Q: What is the starting design, and how does it sit on its target?

A: It is an antibody Fv against a BACON domain-containing protein from Prevotella sp. Every structure and effect here is a computed prediction, assessed at the interface rather than measured.

Target: MKWTSDRPGDPRKITATAEGGTYQLKCTNYGRPWIDNVTSQDTTIFGSSKEQDFRHIKYDWYDVLAKENTFYITLLPNTTGKERKLSIVVTAGDIFDHIEVTQNK

Starting design: VH: QVQLQQSGAELSKPGASVKMSCKASGYTFTDSTMHWIKQRPGQGLEWIGYINLYSGHIEYNQNFKDKATLTADKSSSTAYMELSSLTSEDSAVYYCARWTEDGFYWGQGTTLTVSS VL: DIQLTQSPSSLAVSAGDNVTMSCKSSQSLSLFPDEPAFLAWYQQKPGQSPKLLIYWTSNRDSGVPDRFTGSGSGTDFTLTISRVQVEDLAIYYCHQDYKGFTFGGGTKLEIK

Predicted starting complex, target first:
Amino acid sequence: MKWTSDRPGDPRKITATAEGGTYQLKCTNYGRPWIDNVTSQDTTIFGSSKEQDFRHIKYDWYDVLAKENTFYITLLPNTTGKERKLSIVVTAGDIFDHIEVTQNK
Amino acid sequence: QVQLQQSGAELSKPGASVKMSCKASGYTFTDSTMHWIKQRPGQGLEWIGYINLYSGHIEYNQNFKDKATLTADKSSSTAYMELSSLTSEDSAVYYCARWTEDGFYWGQGTTLTVSS
Amino acid sequence: DIQLTQSPSSLAVSAGDNVTMSCKSSQSLSLFPDEPAFLAWYQQKPGQSPKLLIYWTSNRDSGVPDRFTGSGSGTDFTLTISRVQVEDLAIYYCHQDYKGFTFGGGTKLEIK
């Protein structure tokens, strides 16, 4: 999968501020890719879960939304005093990719 | 050319188990999700479940959770479905289907007949 | 659980007729009203496996004739077949993959 963003470097590797907010990246070679799962520490939330869907996974401190070919990752403020991470698995059916988010302390 | 080749027709007895196969070619099997769908004679389509070959995650329709077991062999690009404790209600055509952003692309089906 | 209700269950028409069939969802099939719903239509001819016709409400799959038209929004969707041909004899199923995986009960099209 191919990606673009308004941030420098690899669009799939996001360094977020402790304050959080919304981060975007766009898949340029697939029209409506979706979210397979999101992992934080030892907890994985699948798009197939009862309270989730493959276009929108919201859990704990993160909200991952796929609209058309654009992914929106919204983070709550990090009040834990420690760096925290998300691993987001995305797909267009016959191909998988990863988005890695690190939120500063 | 993408193809899903399903195993041949099965004749089974009540109480037995059957394992049918779906061999994939023409795309990267290990970066895909395979679905299974049931169709009883003269009836509609009923979703059974999927196996995600990338993550290993498996989801079942609640109605099939104690009936179907989905597995795969990545080295042969083959997905499997095992049906247990067969009854006449399990007599149907079973399809494997590759899930893409455009929807499902189907195998040719495997006919299962369960008779005493 | 999202339910899809198709109507009519069957119809019989003459070759050259135009036909319309309905698929109604128990809830919206998209998060945003300005994006296409995650609704597909499949054609199943006698003795064959289902074939994808329409995805994302109105997009024809490759090789599908332009006499097949999908439309709709929210919870109400239609498949229209203009100038029906003898080879269009089939059962037509709608399907959603927005939340879970659900098929409609089907509409059987017969040609007189």

Numbering runs sequentially along each chain. CDR-H2 of VH lies against target Asp36, Phe46, Ser48, Val89, Phe96 and His98, while CDR-H3 reaches Tyr30 to Arg32, Trp34, Phe54 and Asp94. CDR-L1 of VL meets a largely basic patch including target Arg32, Arg55 and Lys67. Each mutant is made from the reference, the best design so far, and compared with it.

Q: What does VL F32S do?

A: Phe32, in CDR-L1, rests on target Leu65 and Lys67. The mutant scores far below the reference. Serine makes no steady contact, and the salt bridge from VL Asp34 to target Lys67 goes too. The ring probably supports the surrounding loop.

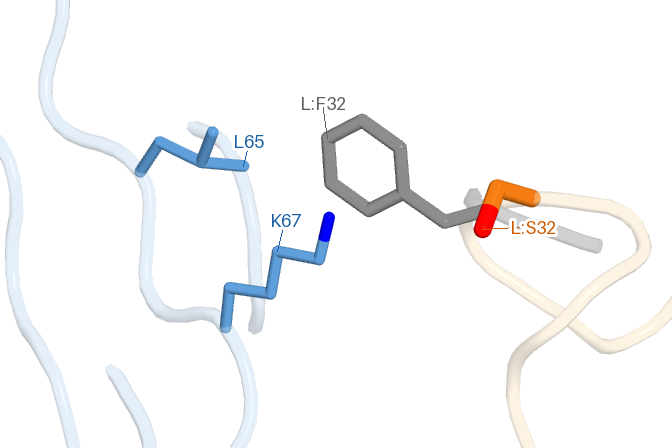
VL F32S beside target Leu65 and Lys67, with the old side chain gray, the new one orange and target residues blue. The close-ups each come from a single predicted structure, whose polar contacts are dashed; the description keeps to bonds found in a majority of the models.

Q: And VH Y27P/S32D?

A: Both sit in CDR-H1, where Tyr27 grazes target Asp94 and Ser32 brushes Gly93, Asp94 and Phe96. The pair is predicted to be very harmful, and no reliable pose emerges. Proline could distort the loop, or aspartate could repel target Asp94.

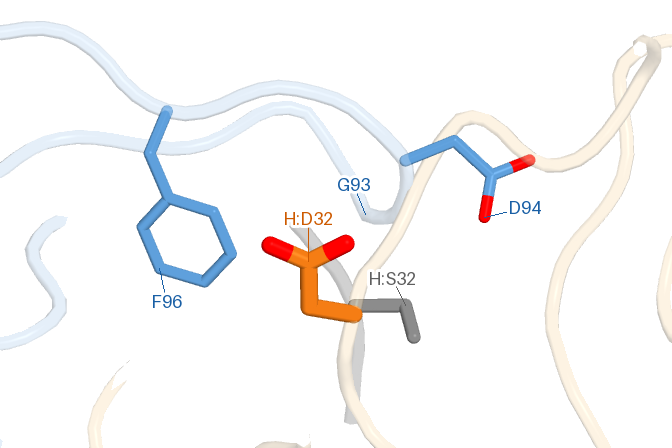
VH S32D, overlaid on the reference pose, with target Gly93, Asp94 and Phe96.

Q: How does VH E59K fare?

A: Glu59, in CDR-H2, hydrogen-bonds to target Ser48 and lies against it. The mutant comes out ahead in the prediction and becomes the reference. Lysine keeps the packing but loses the hydrogen bond, so the contacts do not explain the gain.

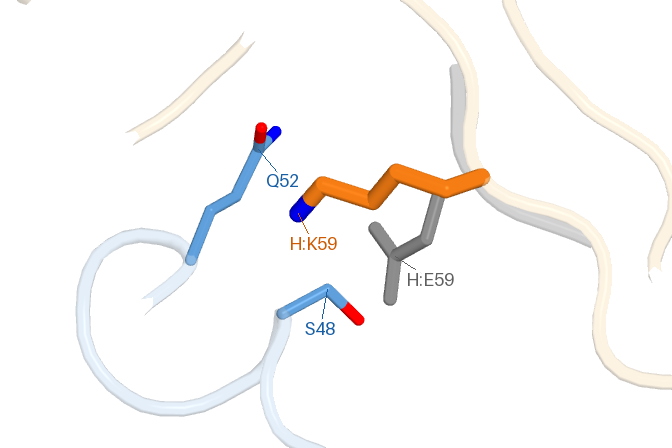
VH E59K with target Ser48 and Gln52.

Q: What about VH S32D/VL Y98F?

A: VH Ser32 lightly touches target Gly93, Asp94 and Phe96, and VL Tyr98, in CDR-L3, skims Asp53, Phe54 and Arg55. This mutant scores far below the reference, with no dependable placement. S32D recurs in both such cases, suggesting that an acid near target Asp94 is unwelcome, though it never appears alone.

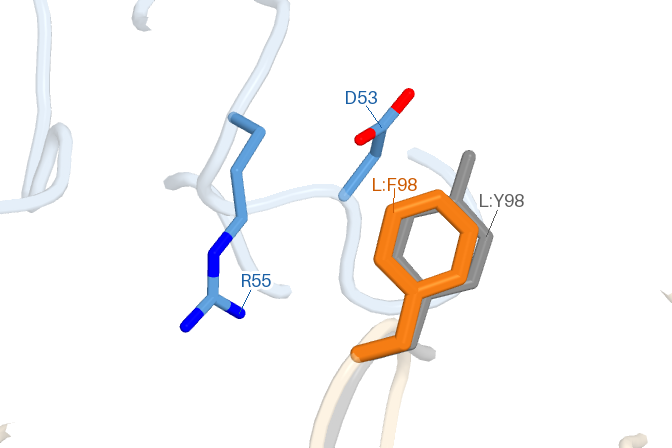
VL Y98F, overlaid on the reference pose, with target Asp53 and Arg55.

Q: What happens with VL F32Y/Y98M?

A: Phe32 leans on target Leu65 and Lys67, while Tyr98 only skirts Asp53 to Arg55. The prediction puts the mutant far behind. Tyrosine keeps the same partners and methionine just grazes target Asp53, changes too modest to account for the drop.

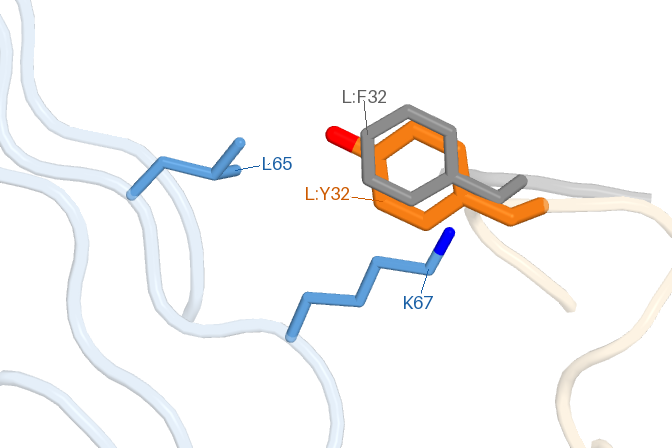
VL F32Y with target Leu65 and Lys67.

Q: And VH Y50N?

A: Tyr50, in CDR-H2, packs against target Ser48 and hydrogen-bonds to it. The edit is predicted to be harmless, with no gain, so the reference stays. Asparagine has no lasting contact, which suggests that the tyrosine contributes little.

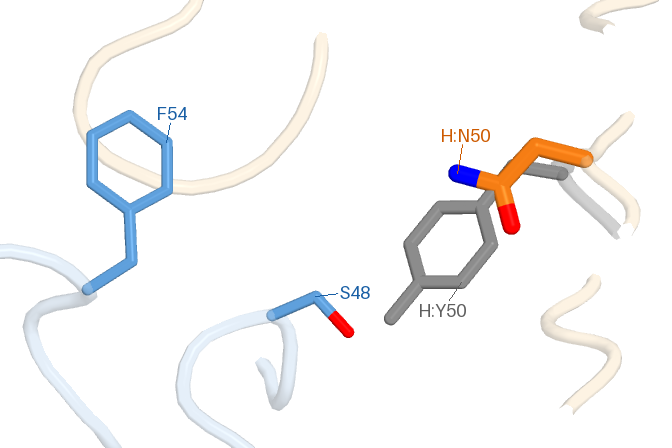
VH Y50N with target Ser48 and Phe54.

Q: How does VH E101Q/VL F38I do?

A: VH Glu101, in CDR-H3, lies against target Tyr30 and Trp34 and bonds to the backbone of Arg32 and Ala92. VL Phe38, in CDR-L1, covers target Arg32 and Arg55. The mutant scores below the reference. Glutamine keeps much of the network but loses the Ala92 bond, while isoleucine reaches only Arg55. Either the missing charge or the poorer cover of Arg32 may be responsible.

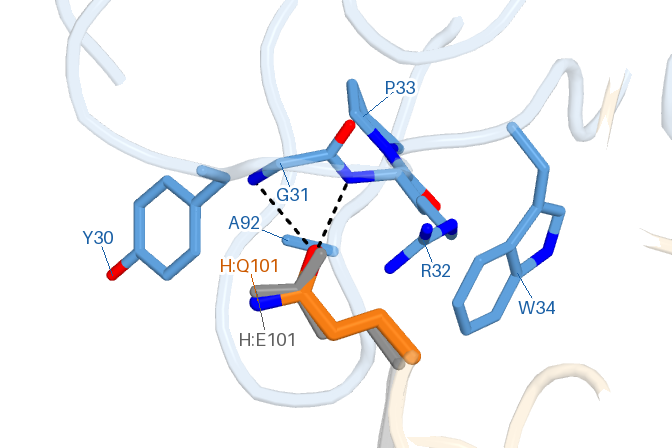
VH E101Q with target Tyr30, Gly31, Arg32, Pro33, Trp34 and Ala92.

Q: What about VL E35K/P36G?

A: In CDR-L1, Glu35 forms a salt bridge with target Arg32 and sits near the like-charged Glu68. Pro36 rests on Arg32 and bonds to it through its own backbone. Together the edits are predicted to be very harmful, leaving the pose uncertain. Lysine may repel the arginine, and glycine may loosen the loop.

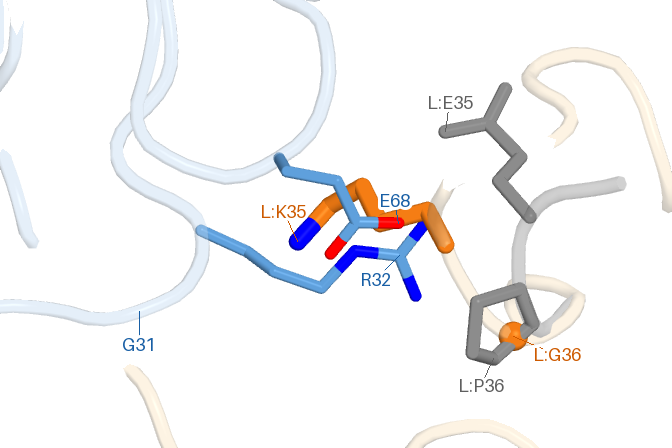
VL E35K/P36G, overlaid on the reference pose, with target Gly31, Arg32 and Glu68.

Q: And VL D34R?

A: Asp34, in the same loop, pairs with the positive charge of target Lys67. The mutant comes out far behind in the prediction and finds no convincing pose. A bulky cation facing that lysine is the likely cause.

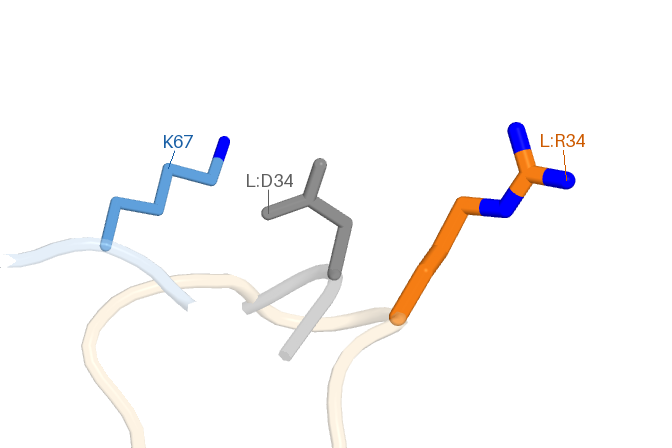
VL D34R, overlaid on the reference pose, with target Lys67.

Q: What does VL L31Q do?

A: Leu31, in CDR-L1, contacts target His56. This mutant scores above the reference and replaces it. Glutamine lies along target Arg55 and hydrogen-bonds to both that residue and the Ala66 backbone. Its amide seems to suit this polar spot well enough to offset losing the bridge from VL Asp34 to target Lys67.

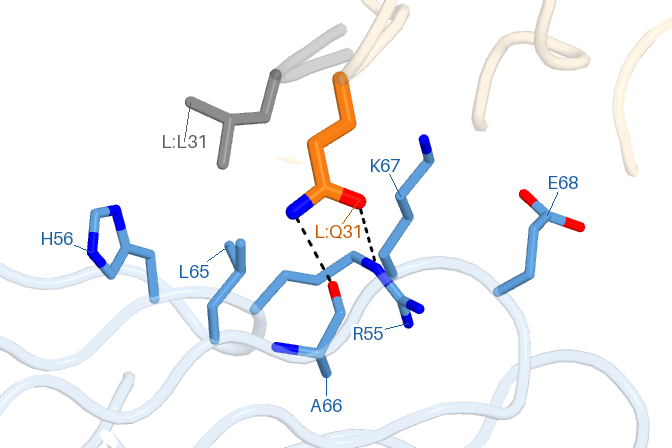
VL L31Q with target Arg55, His56, Leu65, Ala66, Lys67 and Glu68.

Q: How does VL F32Y/P36T fare?

A: Phe32 now rests on target Lys67, while Pro36 has its packing and backbone bond with Arg32. The pair scores far below the reference. Tyrosine still meets Lys67 and threonine keeps only the bond, while VL Gln31 lets go of target Ala66. Both mutants containing F32Y fare poorly, so the added hydroxyl is suspect, though never isolated.

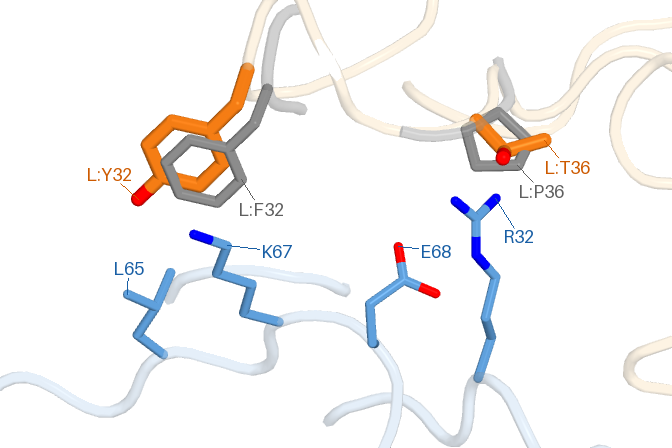
VL F32Y/P36T with target Arg32, Leu65, Lys67 and Glu68.

Q: And VH T33I?

A: Thr33, in CDR-H1, makes glancing contact with target Gly93 and Phe96. The edit is predicted to be helpful, giving a new reference. Isoleucine settles against Phe96, probably because a larger nonpolar side chain matches that ring better. VL Phe101 meanwhile loses contact with target Phe54.

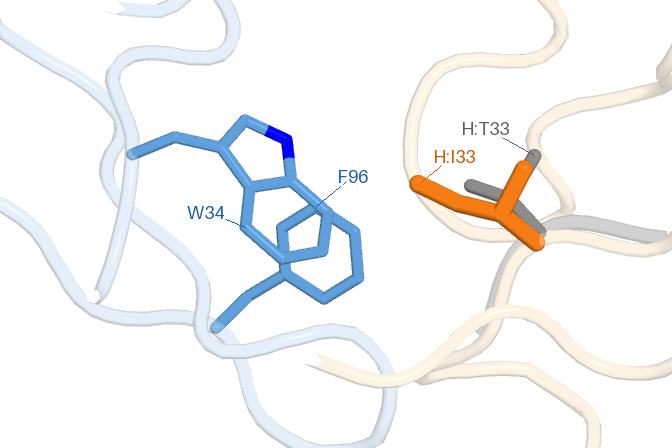
VH T33I with target Trp34 and Phe96.

Q: What about VL F38L?

A: Phe38 lies across target Arg32 and Arg55. The mutant scores level with the reference and is not kept. Leucine reaches both arginines, so nonpolar cover appears sufficient without an aromatic ring.

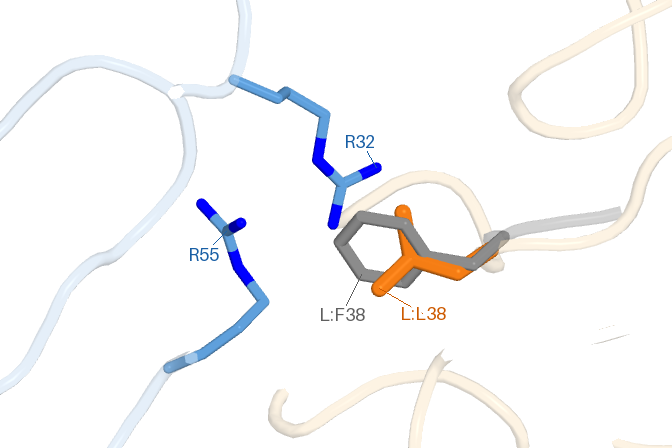
VL F38L with target Arg32 and Arg55.

Q: What happens with VH W99Q/VL P36Q?

A: VH Trp99, in CDR-H3, packs against target Trp34 and Phe54, and the VL Pro36 backbone bonds to target Arg32. In the prediction the mutant comes out ahead, and both edits carry forward. VH Gln99 retains Trp34, VL Gln36 retains the backbone bond, and VL Glu35 loses its bridge to target Arg32. VH Glu101 gains packing against target Gly31, Arg32 and Ala92. Removing bulk may let CDR-H3 settle closer, but neither edit can be credited alone.

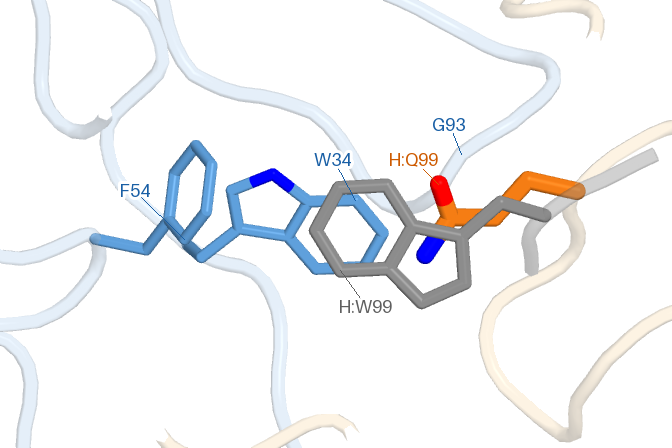
VH W99Q with target Trp34, Phe54 and Gly93.

Q: And VH S32A/VL Q31L?

A: VH Ser32 brushes target Gly93, Asp94 and Phe96, while VL Gln31 bonds to target Arg55 and the Ala66 backbone. The pair is predicted to be harmful. Alanine still touches only lightly, and leucine merely grazes target His56 and Leu65. VL Asp34 regains its bridge to target Lys67, but VL Lys99 loses one to Asp53. The missing glutamine bonds are a plausible cause.

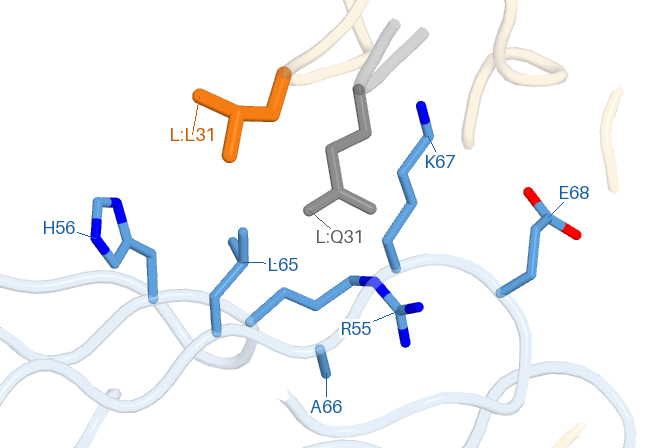
VL Q31L with target Arg55, His56, Leu65, Ala66, Lys67 and Glu68.

Q: How does VL Q31V do?

A: Gln31 links target Arg55 and the Ala66 backbone. The mutant scores below the reference. Valine only skims target Asp53, and VH Glu101 loses packing against target Gly31 and Arg32. As with leucine, a side chain unable to hydrogen-bond seems a poorer match here.

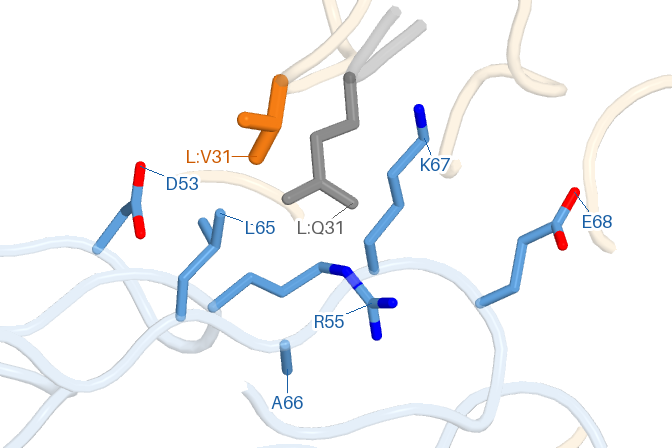
VL Q31V with target Asp53, Arg55, Leu65, Ala66, Lys67 and Glu68.

Q: Which design is best overall?

A: The one carrying VH T33I/E59K/W99Q and VL L31Q/P36Q. It scores far above the start, and its interface is predicted with confidence.

Final design: VH: QVQLQQSGAELSKPGASVKMSCKASGYTFTDSIMHWIKQRPGQGLEWIGYINLYSGHIKYNQNFKDKATLTADKSSSTAYMELSSLTSEDSAVYYCARQTEDGFYWGQGTTLTVSS VL: DIQLTQSPSSLAVSAGDNVTMSCKSSQSLSQFPDEQAFLAWYQQKPGQSPKLLIYWTSNRDSGVPDRFTGSGSGTDFTLTISRVQVEDLAIYYCHQDYKGFTFGGGTKLEIK

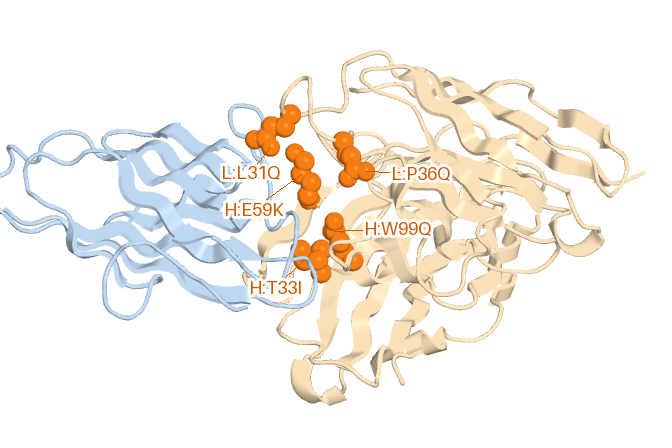
The final complex, with the target pale blue, the binder pale orange and the side chains that differ from the start as orange spheres.

Q: What does this target want from a binder?

A: The predictions favor nonpolar packing on target Phe96 from VH Ile33, and an amide at VL 31 that reaches target Arg55 and the Ala66 backbone. They also favor phenylalanine at VL 32 against target Lys67, and phenylalanine or leucine at VL 38 over the arginines. Lysine is preferred to glutamate at VH 59, and glutamines at VH 99 and VL 36 help as a pair.

The modelled interface also rests on VH Glu101 along target Tyr30 to Arg32, VH Asn52, Tyr54 and His57 on the target's strands, and salt bridges from VH Arg98 to target Asp94 and VL Lys99 to target Asp53. Of these, only Glu101 is edited, and never alone.

The predictions argue against arginine at VL 34, serine at VL 32, and leucine or valine at VL 31. On the weaker evidence of paired edits, they also disfavor aspartate at VH 32, tyrosine at VL 32 and lysine at VL 35.